# Side-chain changes in a minibinder against a bacterial CoA-binding domain-containing protein

The starting design, a 67-residue minibinder, rested its four-stranded sheet against a bacterial CoA-binding domain-containing protein. All structures and binding outcomes described here were computed rather than measured.

Target sequence: MSKVVAVIGASSDRSKFGNRAVRAFRQHGDTVIPINLHEREIEGLKAYRSVLDVPGPIDMASFYVPPDVGEHVIEEVAQKGIAEVWLNPGAESDRLIARAQALEIRPIVACSIIAIGKDPYEL

Starting design: DKVIFIVVPRSEFSEERLRRIIEELIRERGFSENVKIYIMRSPNYVTIHLVDEKGLESFAIRLIDLQ

Structure prediction before any mutation:
């Protein structure tokens, strides 16, 4: 079943995992919302500065930013009503996990690309 | 689906112990001989994904510091 997926730290740089994630979720059949502070379009998709700017509900957010940046973003994720986040390798920290839990967000510490059955190194 | 956490003191963690953990997981969870293994490292976690024709299981080794 397809989902609406926010990619936090999406990038137009096709070598970065934030870009690979956008392409992977699209190939999986999901609606992908790139989140980036500076870019307005990524892989042909409108990019937003915050999940709060996105019209309509978002089912999950996949994080590709350093944990200190993620600590700011998780507050917006909570305000948007997103209850599930994926903290990909390098995005996780004990502090961020604890904050997500305090906000009643379920943090999943895993690579979200692998979780949908794709190989992040072949993208 | 769900990530299973394995807590290991950093002082007791090594690449050899990681190899042993993975081998035990493969055997105990019944993965095939063609299992694909993804190992992704970060400062406080080592994430393992095991994938074969039957499915995917994910494990996170959380590295902790003992006082």

Binder Y38, M40, H49 and L56 gathered around target I114, while binder F5 lay against target V109. Acidic target residues flanked this nonpolar patch: D119 met binder K36 and Y38, while E92 and D94 engaged binder S42, Y45 and R62.

## The N-terminal loop and the nonpolar patch

The first candidate, K to N at position 2, rendered the binder far stickier toward the target in the prediction. Neither residue held a steady contact, so the effect was presumably indirect. Binder V3 gained target I97 and binder Y45 gained target S93 and the D94 backbone, although the polar bonds to target D119 lapsed. This became the working design.

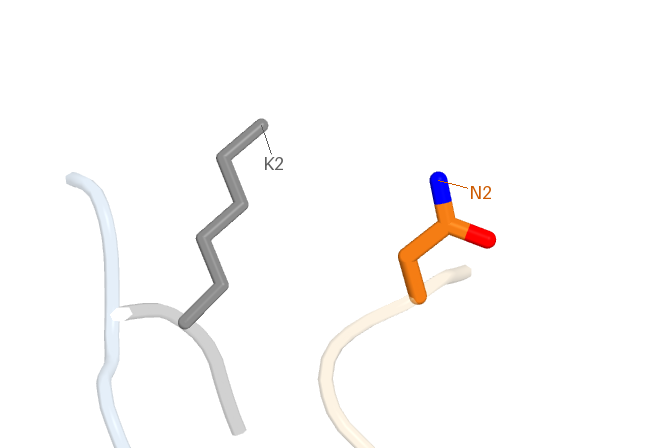
K to N at position 2, with the old binder laid onto the new pose, the old side chain gray and the new orange; target residues, blue elsewhere, are too distant to appear. The close-ups each come from a single predicted structure, whose polar contacts are dashed; the text goes by what most predictions agree on, which may be fewer bonds.

With D to S at position 1, V to T at position 3 and Y to F at position 38, binding was predicted to be looser than in the working design. Binder T3 hydrogen-bonded to the target backbone at P107 and V109 but left I97, and binder Y45 lost its bond to the target D94 backbone. The new bonds apparently did not compensate.

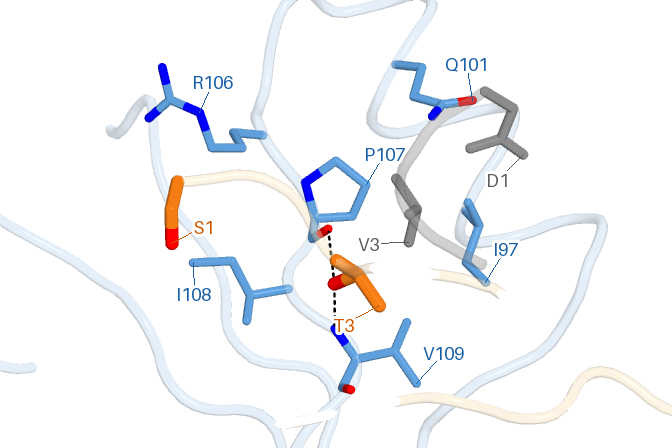
V to T at position 3 and D to S at position 1, near target I97, P107 and V109.

Introducing D to N at position 1, I to M at position 4 and A to F at position 60 gave far looser predicted binding. The complex could not be modelled reliably. Binder A60 had lain against target V109, where a phenyl ring may have been too bulky.

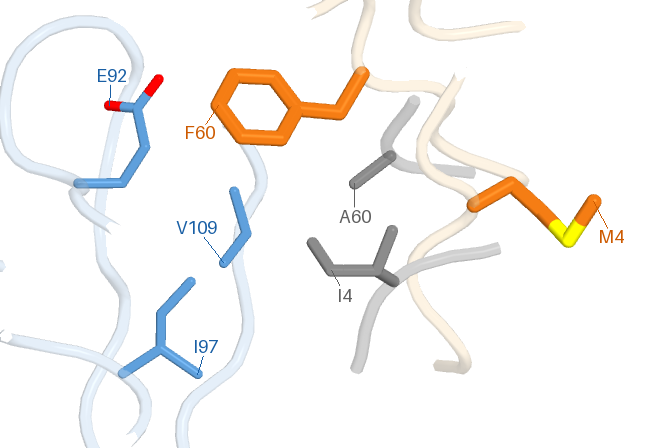
A to F at position 60 and I to M at position 4, near target I97 and V109.

## The second strand and target I114

Changing F to W at position 5, Y to F at position 38 and M to F at position 40 made the modelled binder stickier. Binder W5 reached target V109, which F5 had ceased to touch steadily. Binder F38 added target Y121 to its contacts, F40 added target I114, and K36 formed salt bridges with target D119 and E122. Fuller coverage of the nonpolar patch plausibly helped, though no change was isolated. All three were carried forward.

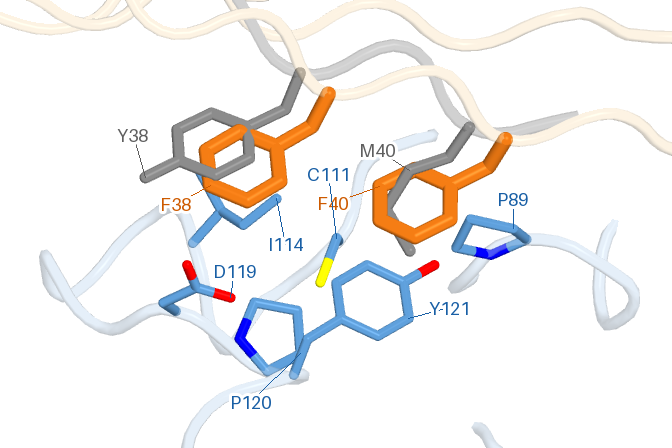
M to F at position 40 and Y to F at position 38, beside target P89, I114 and Y121.

The candidate with D to W at position 1, K to N at position 36 and F to Y at position 38 was expected to bind more loosely than the working design. Binder W1 gained target I108 and A115, and Y38 hydrogen-bonded to target D119, but N36 gave up the lysine's salt bridges, perhaps the greater loss.

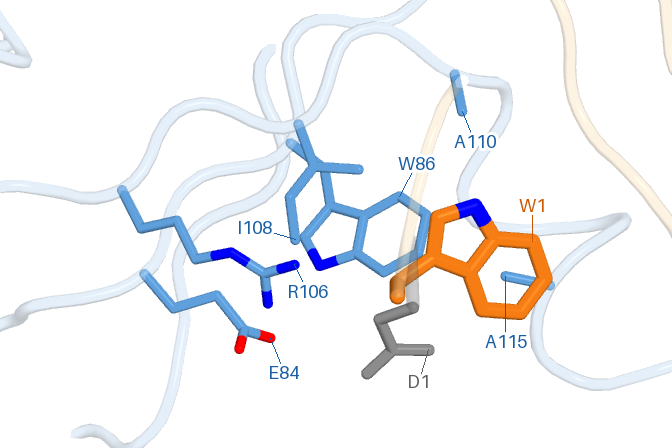
D to W at position 1, beside target W86, I108 and A115.

When D to A at position 1, F to N at position 38 and F to Y at position 40 were introduced, computed binding weakened greatly. No dependable placement emerged. Both phenylalanines had covered target I114 and Y121, a surface probably ill suited to more polar replacements.

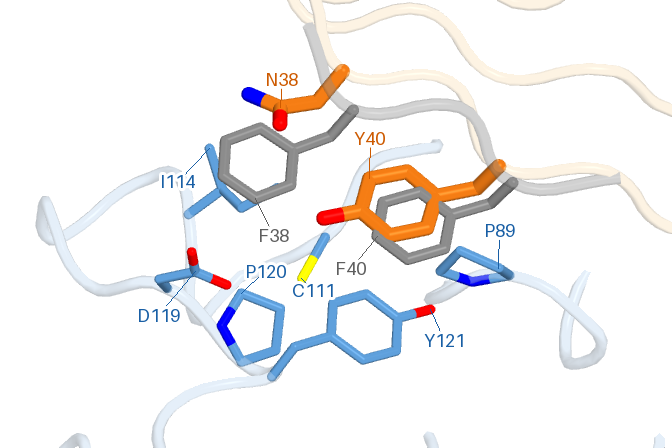
F to Y at position 40 and F to N at position 38, near target P89, I114 and Y121.

## The third strand and the loop at target E92

Together, S to Y at position 42, T to V at position 47 and H to Y at position 49 left the binder far less sticky in the prediction. Its position became uncertain. Binder S42 had hydrogen-bonded to target E92, and H49 to the target C111 backbone; larger tyrosines may have fitted neither site.

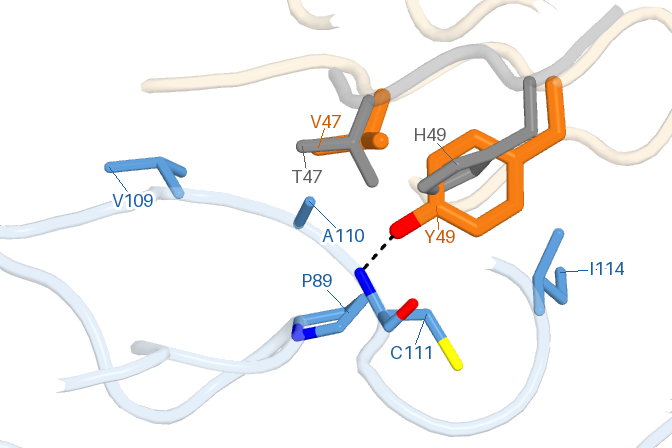
H to Y at position 49 and T to V at position 47, near target A110, C111 and I114.

With F to M at position 38, Y to K at position 45 and R to K at position 62, modelled binding was far looser than in the working design. No reliable complex resulted. Binder Y45 had lain across target E92, S93 and I97 while hydrogen-bonding to D94, a double role that lysine probably could not fill despite its complementary charge.

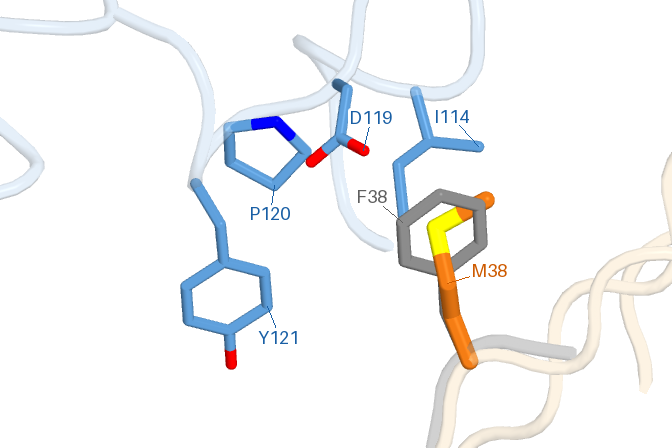
F to M at position 38, laid onto the earlier design's pose, near target I114, D119 and Y121.

## Around target V109 and D94

Introducing V to P at position 3 left predicted binding about steady. Binder V3 had only grazed target I108, V109 and A110, whereas proline settled against V109. The closer contact brought no evident benefit, and the working design kept valine.

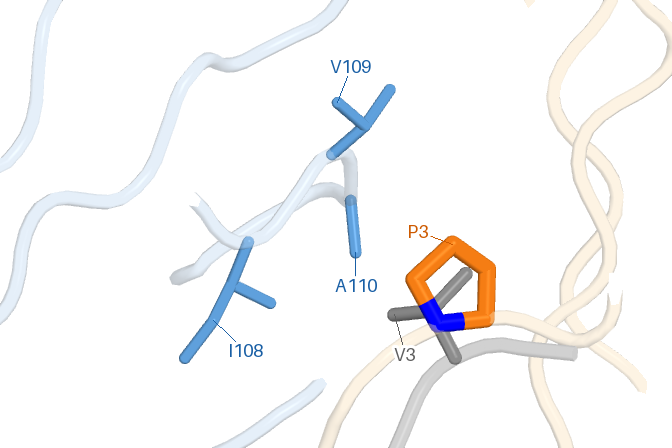
V to P at position 3, beside target I108, V109 and A110.

Changing N to V at position 2, A to L at position 60 and R to E at position 62 rendered the modelled binder far less sticky. The new contacts could not be established. Binder R62 had formed a salt bridge with target D94, so glutamate plausibly turned attraction into repulsion, though the other changes may have contributed.

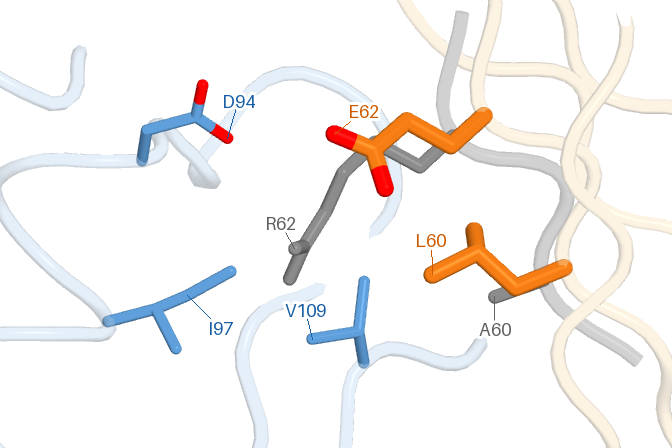
R to E at position 62 and A to L at position 60, near target D94, I97 and V109.

## The stretch from target I114 to E122

The candidate carrying V to E at position 3, F to V at position 38 and L to I at position 56 was predicted to bind far more loosely than the working design. Binder V38 kept target I114 but lost D119 and Y121, I56 lost target A115, and K36 parted from target E122. Binder E3 found no steady partner. The branched replacements at 38 and 56 seemingly lacked reach.

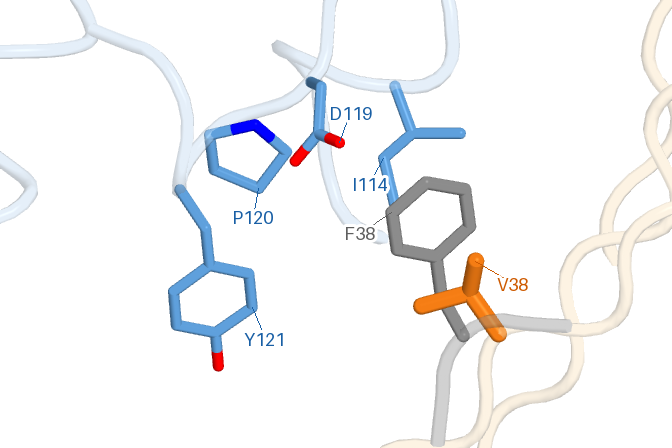
F to V at position 38, near target I114, D119 and Y121.

When K to L at position 36 was introduced alone, computed binding became far looser. The binder could no longer be placed with confidence. Leucine cannot pair with target D119 and E122 as lysine had, which suggested that the charge mattered in this design, although the first candidate had improved without those bridges.

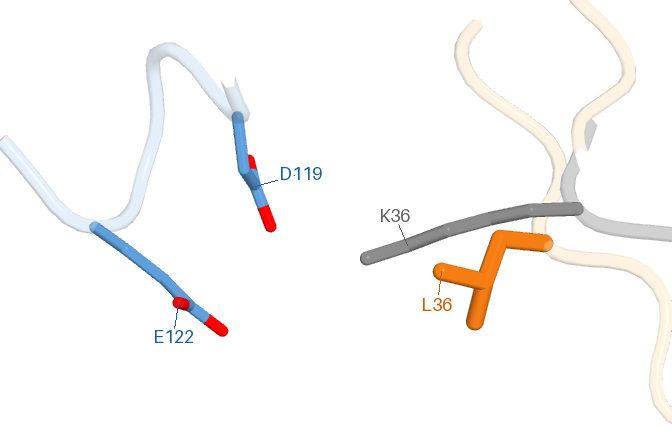
K to L at position 36, near target D119 and E122.

## The fourth strand and neighbouring contacts

Combining D to E at position 1, V to L at position 3 and L to Y at position 56 made the binder less sticky in the model. Binder Y56 touched target I114 and A115 just as leucine had, and L3 met target P107. The cost may have arisen where binder E1 lost target W86 and the hydrogen bond to R106, or where binder W5 left target V109.

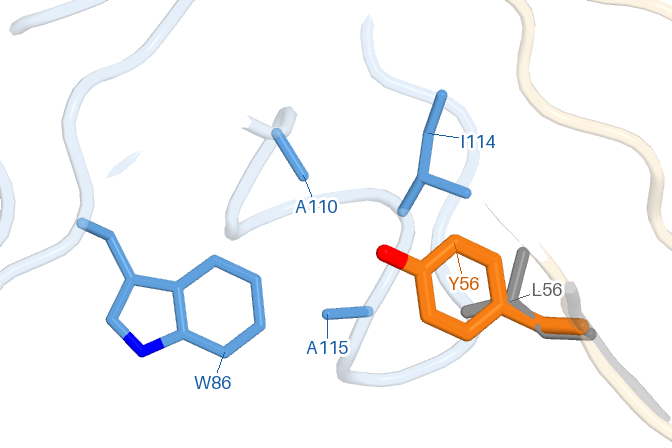
L to Y at position 56, near target W86, I114 and A115.

With F to N at position 38, S to Y at position 42 and L to Y at position 56, expected binding was far looser than in the working design. No trustworthy arrangement was found. Removing the ring over target I114 and Y121, or the serine bonded to target E92, could have been responsible.

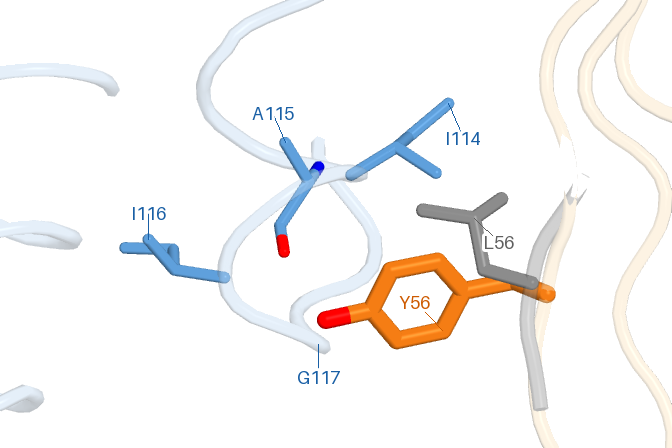
L to Y at position 56, laid onto the earlier design's pose, near target I114, A115 and G117.

Introducing D to S at position 1, V to P at position 3 and A to V at position 60 gave tighter predicted binding. Binder V60 rested on target V109, which alanine had only brushed, and F40 gained target F17. Binder S1 and P3 made only glancing contacts, but serine removed a negative charge near target E84. Better packing and less repulsion may both have helped; proline alone had made little difference. All three changes entered the working design.

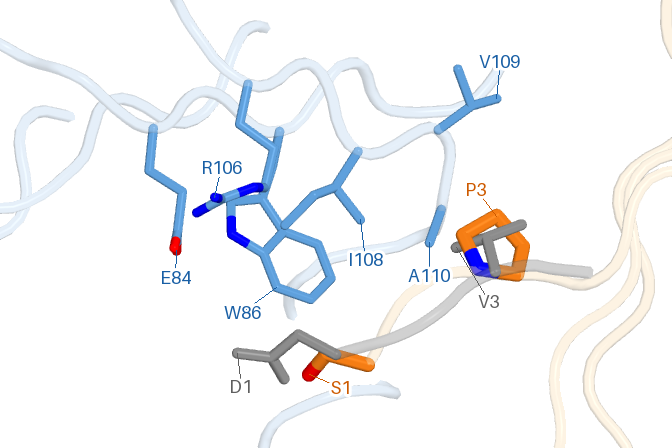
D to S at position 1 and V to P at position 3, near target E84, W86 and V109.

## Across the face of the sheet

Changing Y to L at position 45, L to V at position 56 and R to Y at position 62 left the modelled binder far less sticky. Its placement was unresolved. Binder Y45 and R62 had both held target D94, and losing their hydrogen bonds and salt bridge probably undermined that flank.

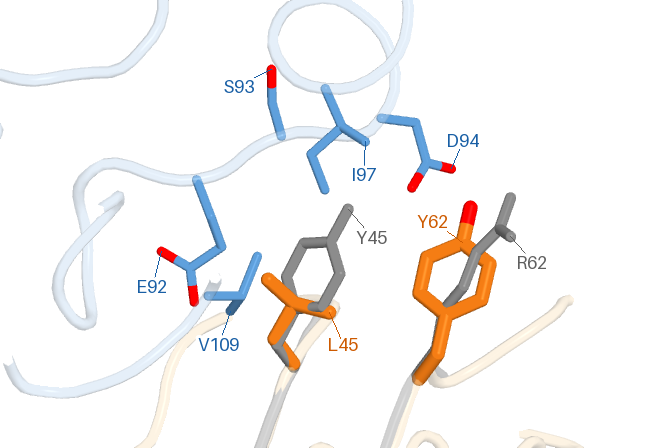
Y to L at position 45 and R to Y at position 62, laid onto the earlier design's pose, near target E92, D94 and I97.

The candidate with S to A at position 1, F to H at position 40 and V to M at position 51 was predicted to bind far more loosely than the working design. Binder H40 kept target P89 and hydrogen-bonded to Y121, but lost F17, C111 and I114, suggesting that a smaller, polar ring suited this patch poorly. Binder A1 and M51 scarcely met the target.

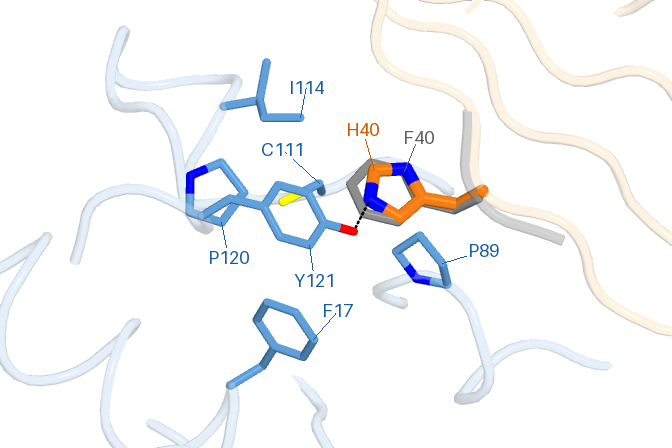
F to H at position 40, near target F17, P89, C111, I114 and Y121.

## The interface as a whole

The best design was the fifteenth candidate, predicted to bind far better than the start. It carried the new residues S1, N2, P3, W5, F38, F40 and V60.

Final design: SNPIWIVVPRSEFSEERLRRIIEELIRERGFSENVKIFIFRSPNYVTIHLVDEKGLESFVIRLIDLQ

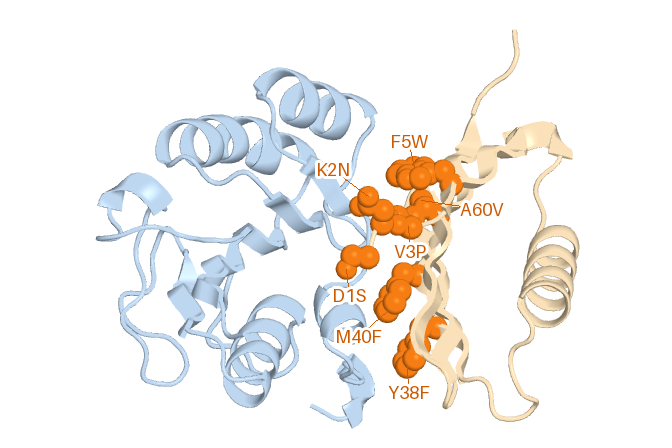
The final complex, with the target pale blue, the binder pale orange and side chains that differ from the start as orange spheres.

The predictions favored a nonpolar centre: phenylalanines at binder positions 38 and 40 over target I114 and Y121, leucine at 56 beside them, and tryptophan at 5 and valine at 60 against target V109. Around it, they favored keeping binder H49 bonded to the target C111 backbone, K36 opposite target D119, S42 at target E92, and Y45 and R62 at target D94. Asparagine was strongly preferred to lysine at binder position 2, for reasons its own contacts did not explain.

The predictions argued against replacing binder K36 with a nonpolar residue. Less certainly, because the changes came in groups, they also disfavored smaller or more polar residues at 38 and 40, tyrosine at 42, 49 or 56, side chains larger than valine at 60, and removal of the partners of target D94.